The target was an OsmC-like protein from Actinomycetota, and the binder was a minibinder of 63 residues.

Target sequence: MEHHMTESAAPTTTAPETGGTGPGHRSVTLTRTSHGEFDVTNARGGTIHIGTGESDDFTPVELLLTAIAGCSAVDVDFITAKRAEPTEFTVVSEGVKTKSAEKGNHMEDLEVTFRVRFPEGPEGDKAREMLPRSIAQSRDRLCTVSRTVQLGTPITMVED

Starting binder sequence: SNYNFKDEDDIFFYLLDLFVDYDEEGLSEEEIEKKLRKEAKRAGMSEDDFKEVFEIFLTLRGI

The predicted pose of the binder on its target:
Amino acid sequence: MEHHMTESAAPTTTAPETGGTGPGHRSVTLTRTSHGEFDVTNARGGTIHIGTGESDDFTPVELLLTAIAGCSAVDVDFITAKRAEPTEFTVVSEGVKTKSAEKGNHMEDLEVTFRVRFPEGPEGDKAREMLPRSIAQSRDRLCTVSRTVQLGTPITMVED
Amino acid sequence: SNYNFKDEDDIFFYLLDLFVDYDEEGLSEEEIEKKLRKEAKRAGMSEDDFKEVFEIFLTLRGI
Repeated sequence: MEHHMTESAAPTTTAPETGGTGPGHRSVTLTRTSHGEFDVTNARGGTIHIGTGESDDFTPVELLLTAIAGCSAVDVDFITAKRAEPTEFTVVSEGVKTKSAEKGNHMEDLEVTFRVRFPEGPEGDKAREMLPRSIAQSRDRLCTVSRTVQLGTPITMVED
Repeated sequence: SNYNFKDEDDIFFYLLDLFVDYDEEGLSEEEIEKKLRKEAKRAGMSEDDFKEVFEIFLTLRGI
């Protein structure tokens, strides 16, 4: 148990990275398993798989859509659950891969659709009433993923 | 500040907007909590409700 604050404590090689929740750093590692196939791990021991779309694995574009929807889905879930547990909670994230001379390859028409239902009764009515506002708050203020996409944050790529 | 709220949801989203504003201004978690507690009390939110609401805001920020 720690009762005193220290600003300068550095992470050790035996501690997981912060970044699931809390301080700002986030990290994933991709390891090639075969041609066009990768295992992805996070600092907490989670894993997923990605591929090119020739298998059932998710593609990088599908992970972008997942990140956009997932960030807002969690926001909405935490806000509305204050009133009631949902009976249905499905989010569809979609977009169109396109290209132009000015922009090159990119995604357009990104749209996130929420299908969220709550039980009948006073608590469900309150949660249902919160739903559209929670979606708007996620879209406009809360979602780190959406804001990063909208800002067009630069990407640096380096060879180690 | 305007405290003409119809229900608890109006208070919730008012405080959420303030939370995000203060966070963007760079206030520490302790400074934000202190400021929001005052606003919540003035808006008629109980201390127990405030504690629950503030934990939700911290969770949302951490994602």

Every structure and every effect on binding described here was computed by a prediction model; nothing was measured in an assay.

The first mutant carried G to A at position 62 of the binder, near the end of helix 3. In the parent sequence, here the starting design, the backbone of G62 formed a hydrogen bond to the target's R26. Incorporating G to A at position 62 was predicted not to alter affinity, and the parent sequence was kept. A62 made the same backbone hydrogen bond to R26. The added methyl group is small and nonpolar, which probably explains why little changed.

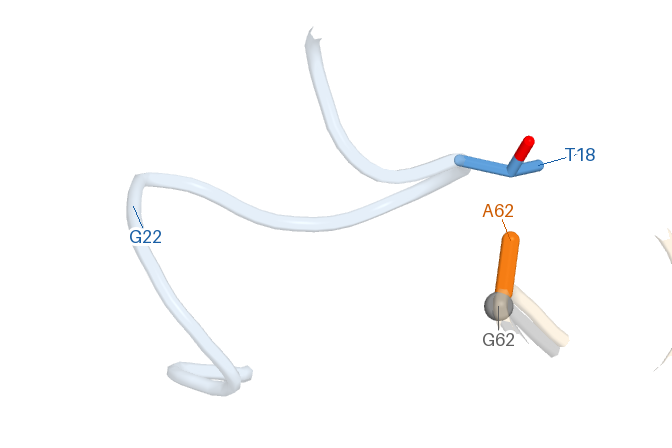
Close-up of G to A at position 62, with the old side chain in gray, the new one in orange and the target's T18 and G22 in blue. Throughout, dashed lines are the polar contacts of just the one model drawn; the description keeps to bonds found in a majority of the models.

The second mutant carried E to D at position 52, in helix 3 of the binder, where E52 formed a salt bridge with the target's K82. Predicted binding strength for this mutant seemed level with the parent sequence, which stayed in place. D52 kept the negative charge, but on a shorter side chain, and was left with only marginal contact with K82. The unchanged prediction suggests that this salt bridge contributed little on its own.

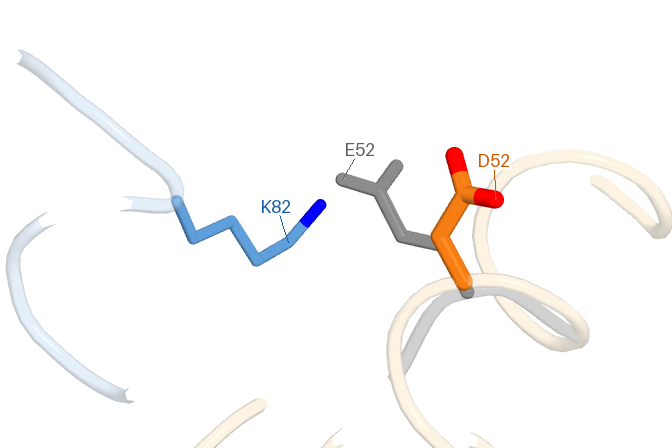
Close-up of E to D at position 52, with the target's K82.

Position 52 was then changed from E to H, again replacing the residue that formed a salt bridge with the target's K82. The effect of this mutation was predicted to be neutral for binding, so the parent sequence was retained. H52 made only slight contact with K82. Histidine lacks the negative charge that attracts a lysine, so the loss of the salt bridge was unsurprising. That the prediction held steady again suggests a modest role for this contact.

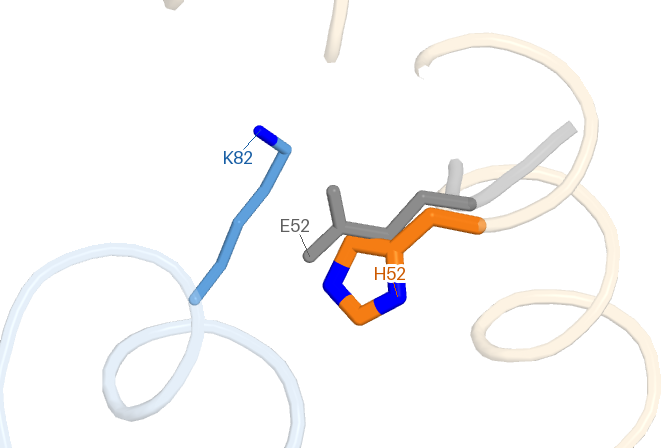
Close-up of E to H at position 52, with the target's K82.

The next mutant carried L to F at position 16, in helix 1 of the binder. L16 sat against the target's Q137 and L142. Incorporating L to F at position 16 was predicted not to alter affinity, and the parent sequence did not change. F16 kept both neighbors and also reached the target's I79, while the binder's L60 gained contact with the target's V74. Both side chains are hydrophobic, so either appears to suit this surface, although the contacts do not explain why the additional ones brought no predicted gain.

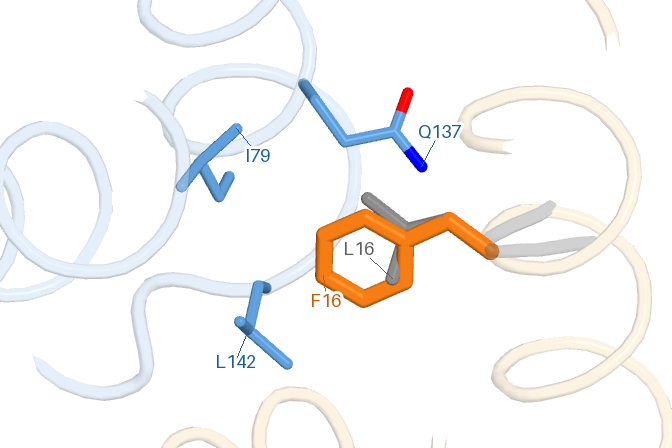
Close-up of L to F at position 16, with the target's I79, Q137 and L142.

Also in helix 1, F to M was introduced at position 12. The ring of F12 lay against the target's I79, K82 and M130. Predicted binding strength for this mutant seemed level with the parent sequence, which was carried forward unaltered. M12 still touched K82 and M130 but no longer I79. Elsewhere, the binder's I56 gained contact with the target's F78 and L60 with V74, while D9 no longer lay close to the like-charged E129. These shifts may have offset the lost contact, since methionine is also hydrophobic.

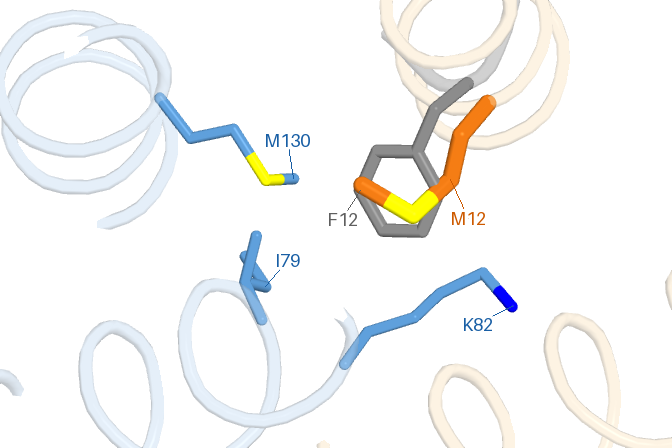
Close-up of F to M at position 12, with the target's I79, K82 and M130.

In helix 3, the mutation I to L was made at position 56, where I56 rested against the target's K82. Its effect was predicted to be neutral for binding, and the parent sequence was kept. L56 touched K82 and additionally the target's F78. Isoleucine and leucine are similar in size and equally nonpolar, so a near-equal result was plausible.

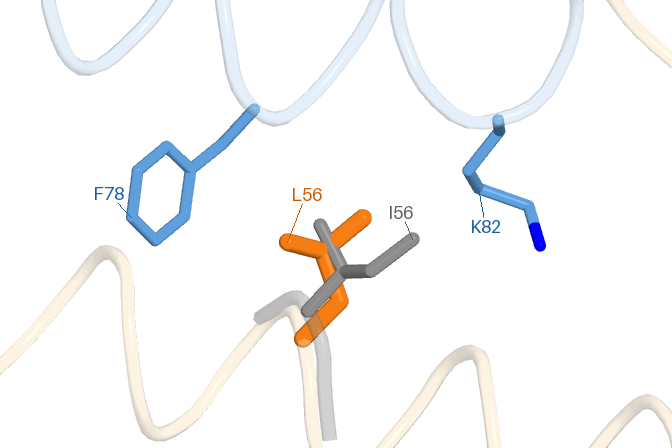
Close-up of I to L at position 56, with the target's F78 and K82.

Another mutant carried E to F at position 8, at the start of helix 1 in the binder. E8 formed a salt bridge with the target's R83. Incorporating E to F at position 8 was predicted to boost affinity, and this mutant became the new parent sequence. F8 gave up the salt bridge and lay against both K82 and R83. Aromatic rings can interact favorably with positively charged side chains, which may account for part of the gain. Other contacts moved too: the binder's D49 formed a salt bridge with K82 and I56 reached F78, while F12 lost its contact with K82.

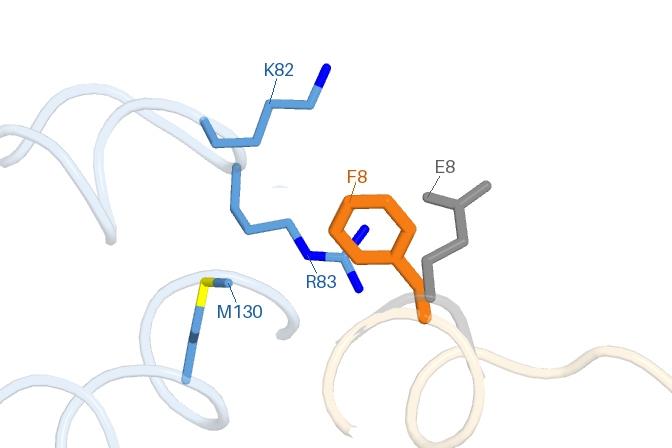
Close-up of E to F at position 8, with the target's K82, R83 and M130.

With F8 in place, E to Q was introduced at position 24, in helix 1, where E24 formed a salt bridge with the target's R141. Predicted binding strength for this mutant seemed level with the parent sequence, which was not replaced. Q24 is uncharged and had only marginal contact with R141. The binder's D17 and D21 still formed salt bridges with the same arginine, which may be why the loss mattered little.

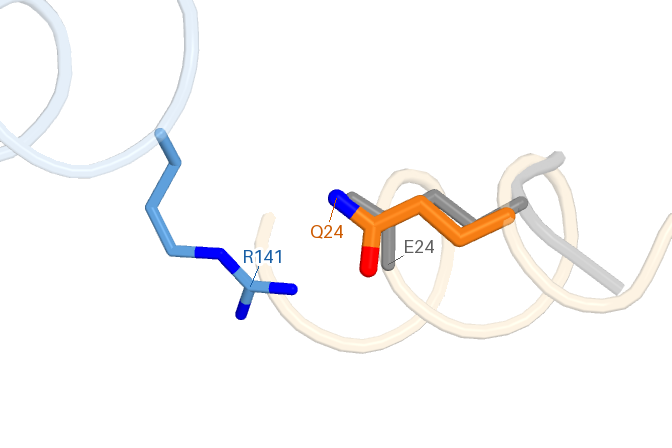
Close-up of E to Q at position 24, with the target's R141.

Position 62 was revisited with G to S. As before, G62 supplied a backbone hydrogen bond to the target's R26. The effect of this mutation was predicted to be neutral for binding, leaving the parent sequence as it was. S62 retained the backbone hydrogen bond and added a hydrogen bond to the target's T18. Serine is small and polar, so it was tolerated much as alanine had been, but the contacts do not show why the extra hydrogen bond brought no predicted benefit.

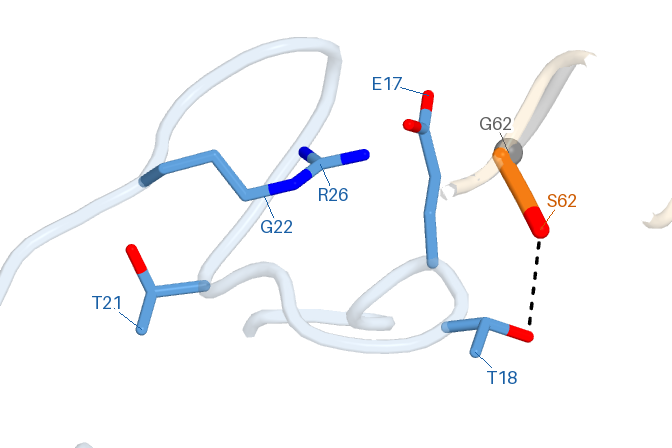
Close-up of G to S at position 62, with the target's E17, T18, T21, G22 and R26.

The mutation E to D at position 52 was also tried in the parent sequence carrying F8, where E52 still formed its salt bridge with the target's K82. Incorporating E to D at position 52 was again predicted not to alter affinity, and E52 stayed. This time D52 did form a salt bridge with K82, and the binder's L60 gained contact with V74. Both residues are acidic, which fits an even result. Together with the earlier mutants, it suggests that the prediction depended little on the exact side chain at this position.

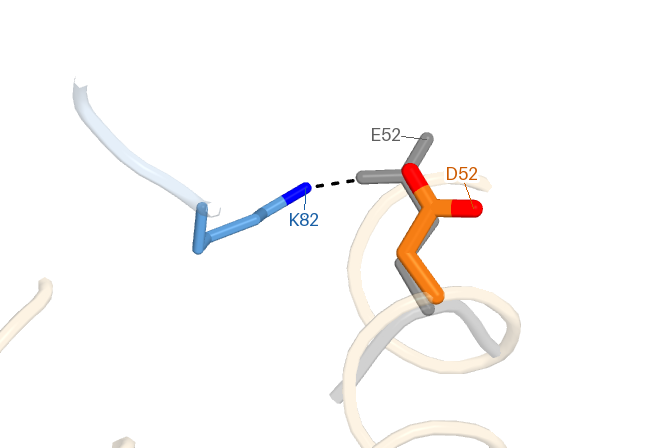
Close-up of E to D at position 52 in the F8 background, with the target's K82.

The loop before helix 1 was altered by F to W at position 5. F5 had no steady contact with the target. Predicted binding strength for this mutant seemed level with the parent sequence, which remained unchanged. W5 lay against the target's K126, and its backbone formed a hydrogen bond to R83. An aromatic ring beside a lysine is reasonable chemistry, yet the contacts do not explain why these additions left the prediction where it was.

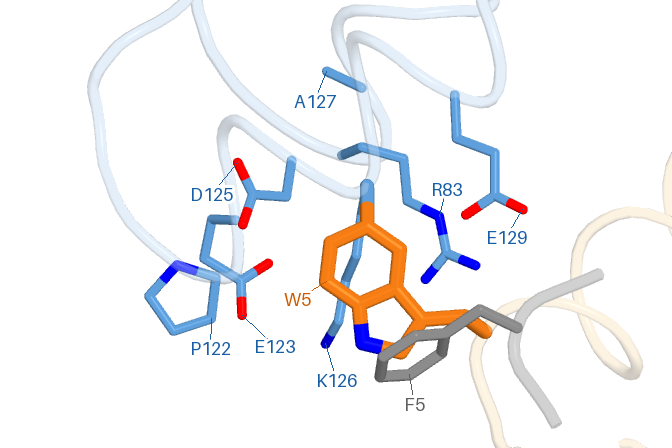
Close-up of F to W at position 5, with the target's R83, P122, E123, D125, K126, A127 and E129.

At the C-terminal end of the binder, I to K was introduced at position 63, where I63 rested against the target's V74. The effect of this mutation was predicted to be favorable for binding, and the mutant, carrying both F8 and K63, became the parent sequence. K63 still touched V74 and also C71, formed a salt bridge with D75, and made a hydrogen bond to the backbone of L142. The binder's L60 gained contact with V74 as well. The positive charge of lysine beside the acidic D75 is a likely contributor.

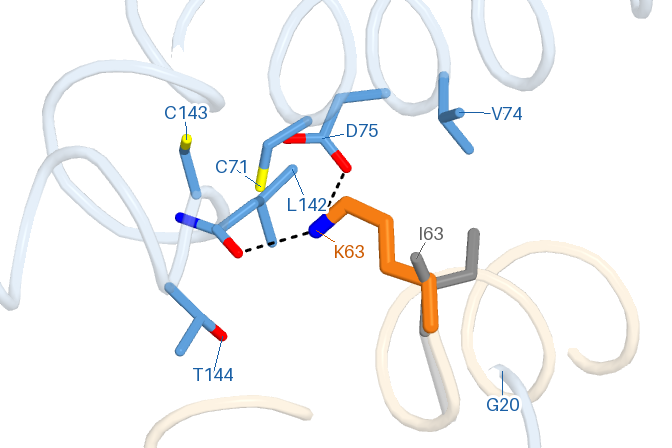
Close-up of I to K at position 63, with the target's G20, C71, V74, D75, L142, C143 and T144.

A further mutant carried D to N at position 9, in helix 1. D9 formed a salt bridge with the target's R83 and touched M130, but it also lay close to E129, which has the same negative charge. Incorporating D to N at position 9 was predicted to boost affinity, and N9 joined F8 and K63 in the parent sequence. N9 formed hydrogen bonds to R83, E129 and the backbone of K126, and it kept its contact with M130. Removing the like charge while keeping a polar side chain probably helped. Elsewhere, the backbone of the binder's D17 gained a hydrogen bond to R141.

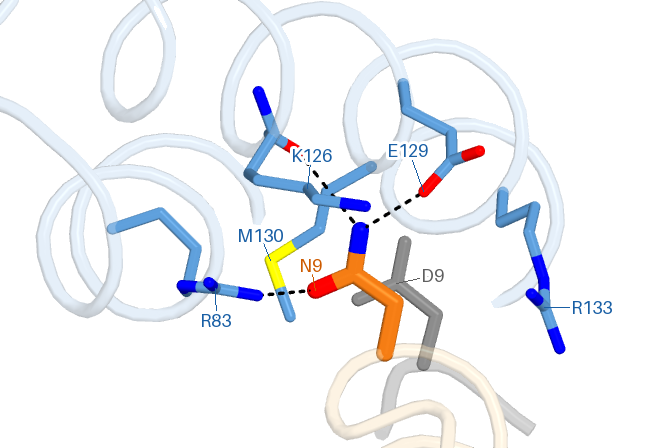
Close-up of D to N at position 9, with the target's R83, K126, E129, M130 and R133.

In helix 2 of the binder, R to E was introduced at position 42, where R42 had no steady contact with the target. Predicted binding strength for this mutant seemed level with the parent sequence, which was kept. E42 had no steady contact either. The mutation reversed the charge, but away from the interface that apparently mattered little.

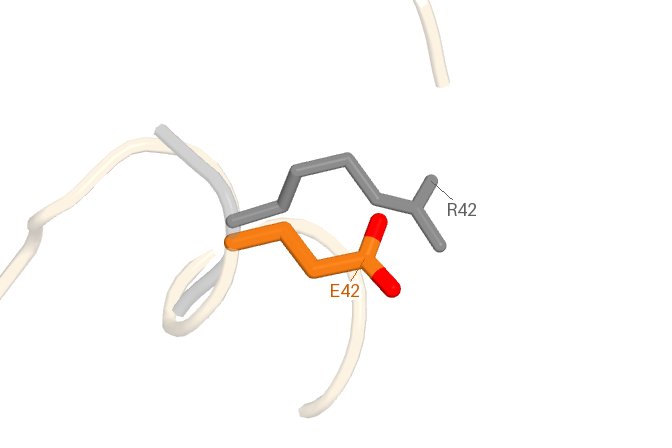
Close-up of R to E at position 42, with no target residue close enough to be drawn.

Helix 3 received D to K at position 48, another site without steady contact with the target. The effect of this mutation was predicted to be neutral for binding, and D48 was retained. K48 likewise made no steady contact. This was also a reversal of charge, and distance from the target is the simplest explanation for its small effect.

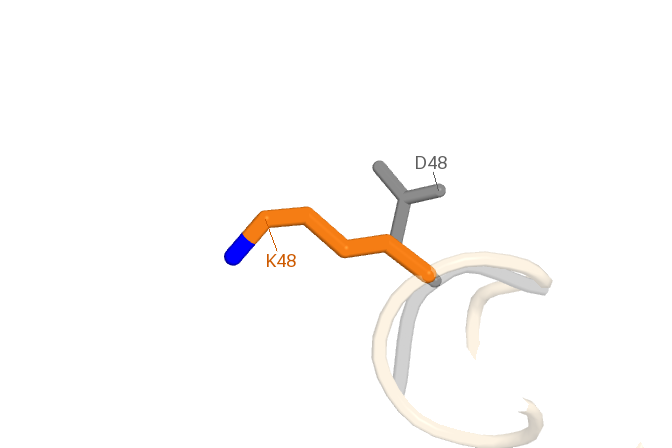
Close-up of D to K at position 48, with no target residue close enough to be drawn.

In helix 1, I to L was made at position 11, where I11 had no steady contact with the target. Incorporating I to L at position 11 was predicted not to alter affinity, and I11 was kept. L11 made no steady contact with the target. The exchange preserved both size and hydrophobic character, consistent with an unchanged prediction.

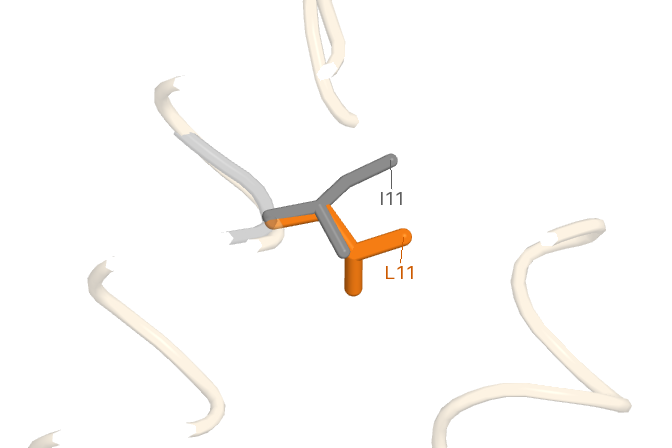
Close-up of I to L at position 11, with no target residue close enough to be drawn.

The best design overall was therefore the parent sequence carrying F8, N9 and K63. Its binding was predicted to be far stronger than that of the starting design, and its interface was modelled with confidence.

Final binder sequence: SNYNFKDFNDIFFYLLDLFVDYDEEGLSEEEIEKKLRKEAKRAGMSEDDFKEVFEIFLTLRGK

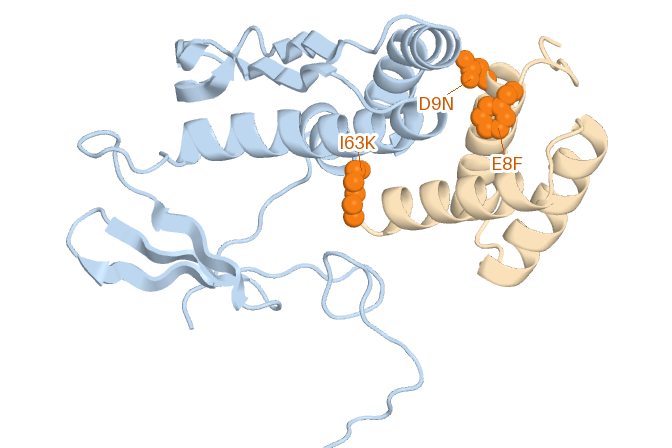
The whole final complex, with the target in pale blue, the binder in pale orange and the side chains that differ from the start as orange spheres.

The predictions favored a binder that matches this target's mixture of basic, acidic and hydrophobic surface. At position 8, an aromatic side chain against K82 and R83 was preferred to an acid. At position 9, a neutral polar residue was preferred to aspartate, so a negative charge facing E129 is best avoided. At position 63, a lysine that can reach D75 while still touching V74 was preferred to isoleucine. Each of these gains came from a single mutation, although neighboring contacts shifted at the same time.

Positions 12, 16 and 56 lie against hydrophobic parts of the surface, and the hydrophobic replacements tried there were all tolerated; polar ones were not tested. Small residues were sufficient at position 62, where the backbone hydrogen bond to R26 persisted throughout. The acids at positions 52 and 24 suit K82 and R141 by charge, but the predictions did not depend on either one. D10, D17 and D21, which form salt bridges with R133 and R141, and F13, which lies in a largely hydrophobic patch, were never varied, so their importance is inferred from contacts alone. Mutations at positions 11, 42 and 48, away from the target, offered no predicted gain. Because no mutation was predicted to weaken binding, advice on what to avoid remains tentative.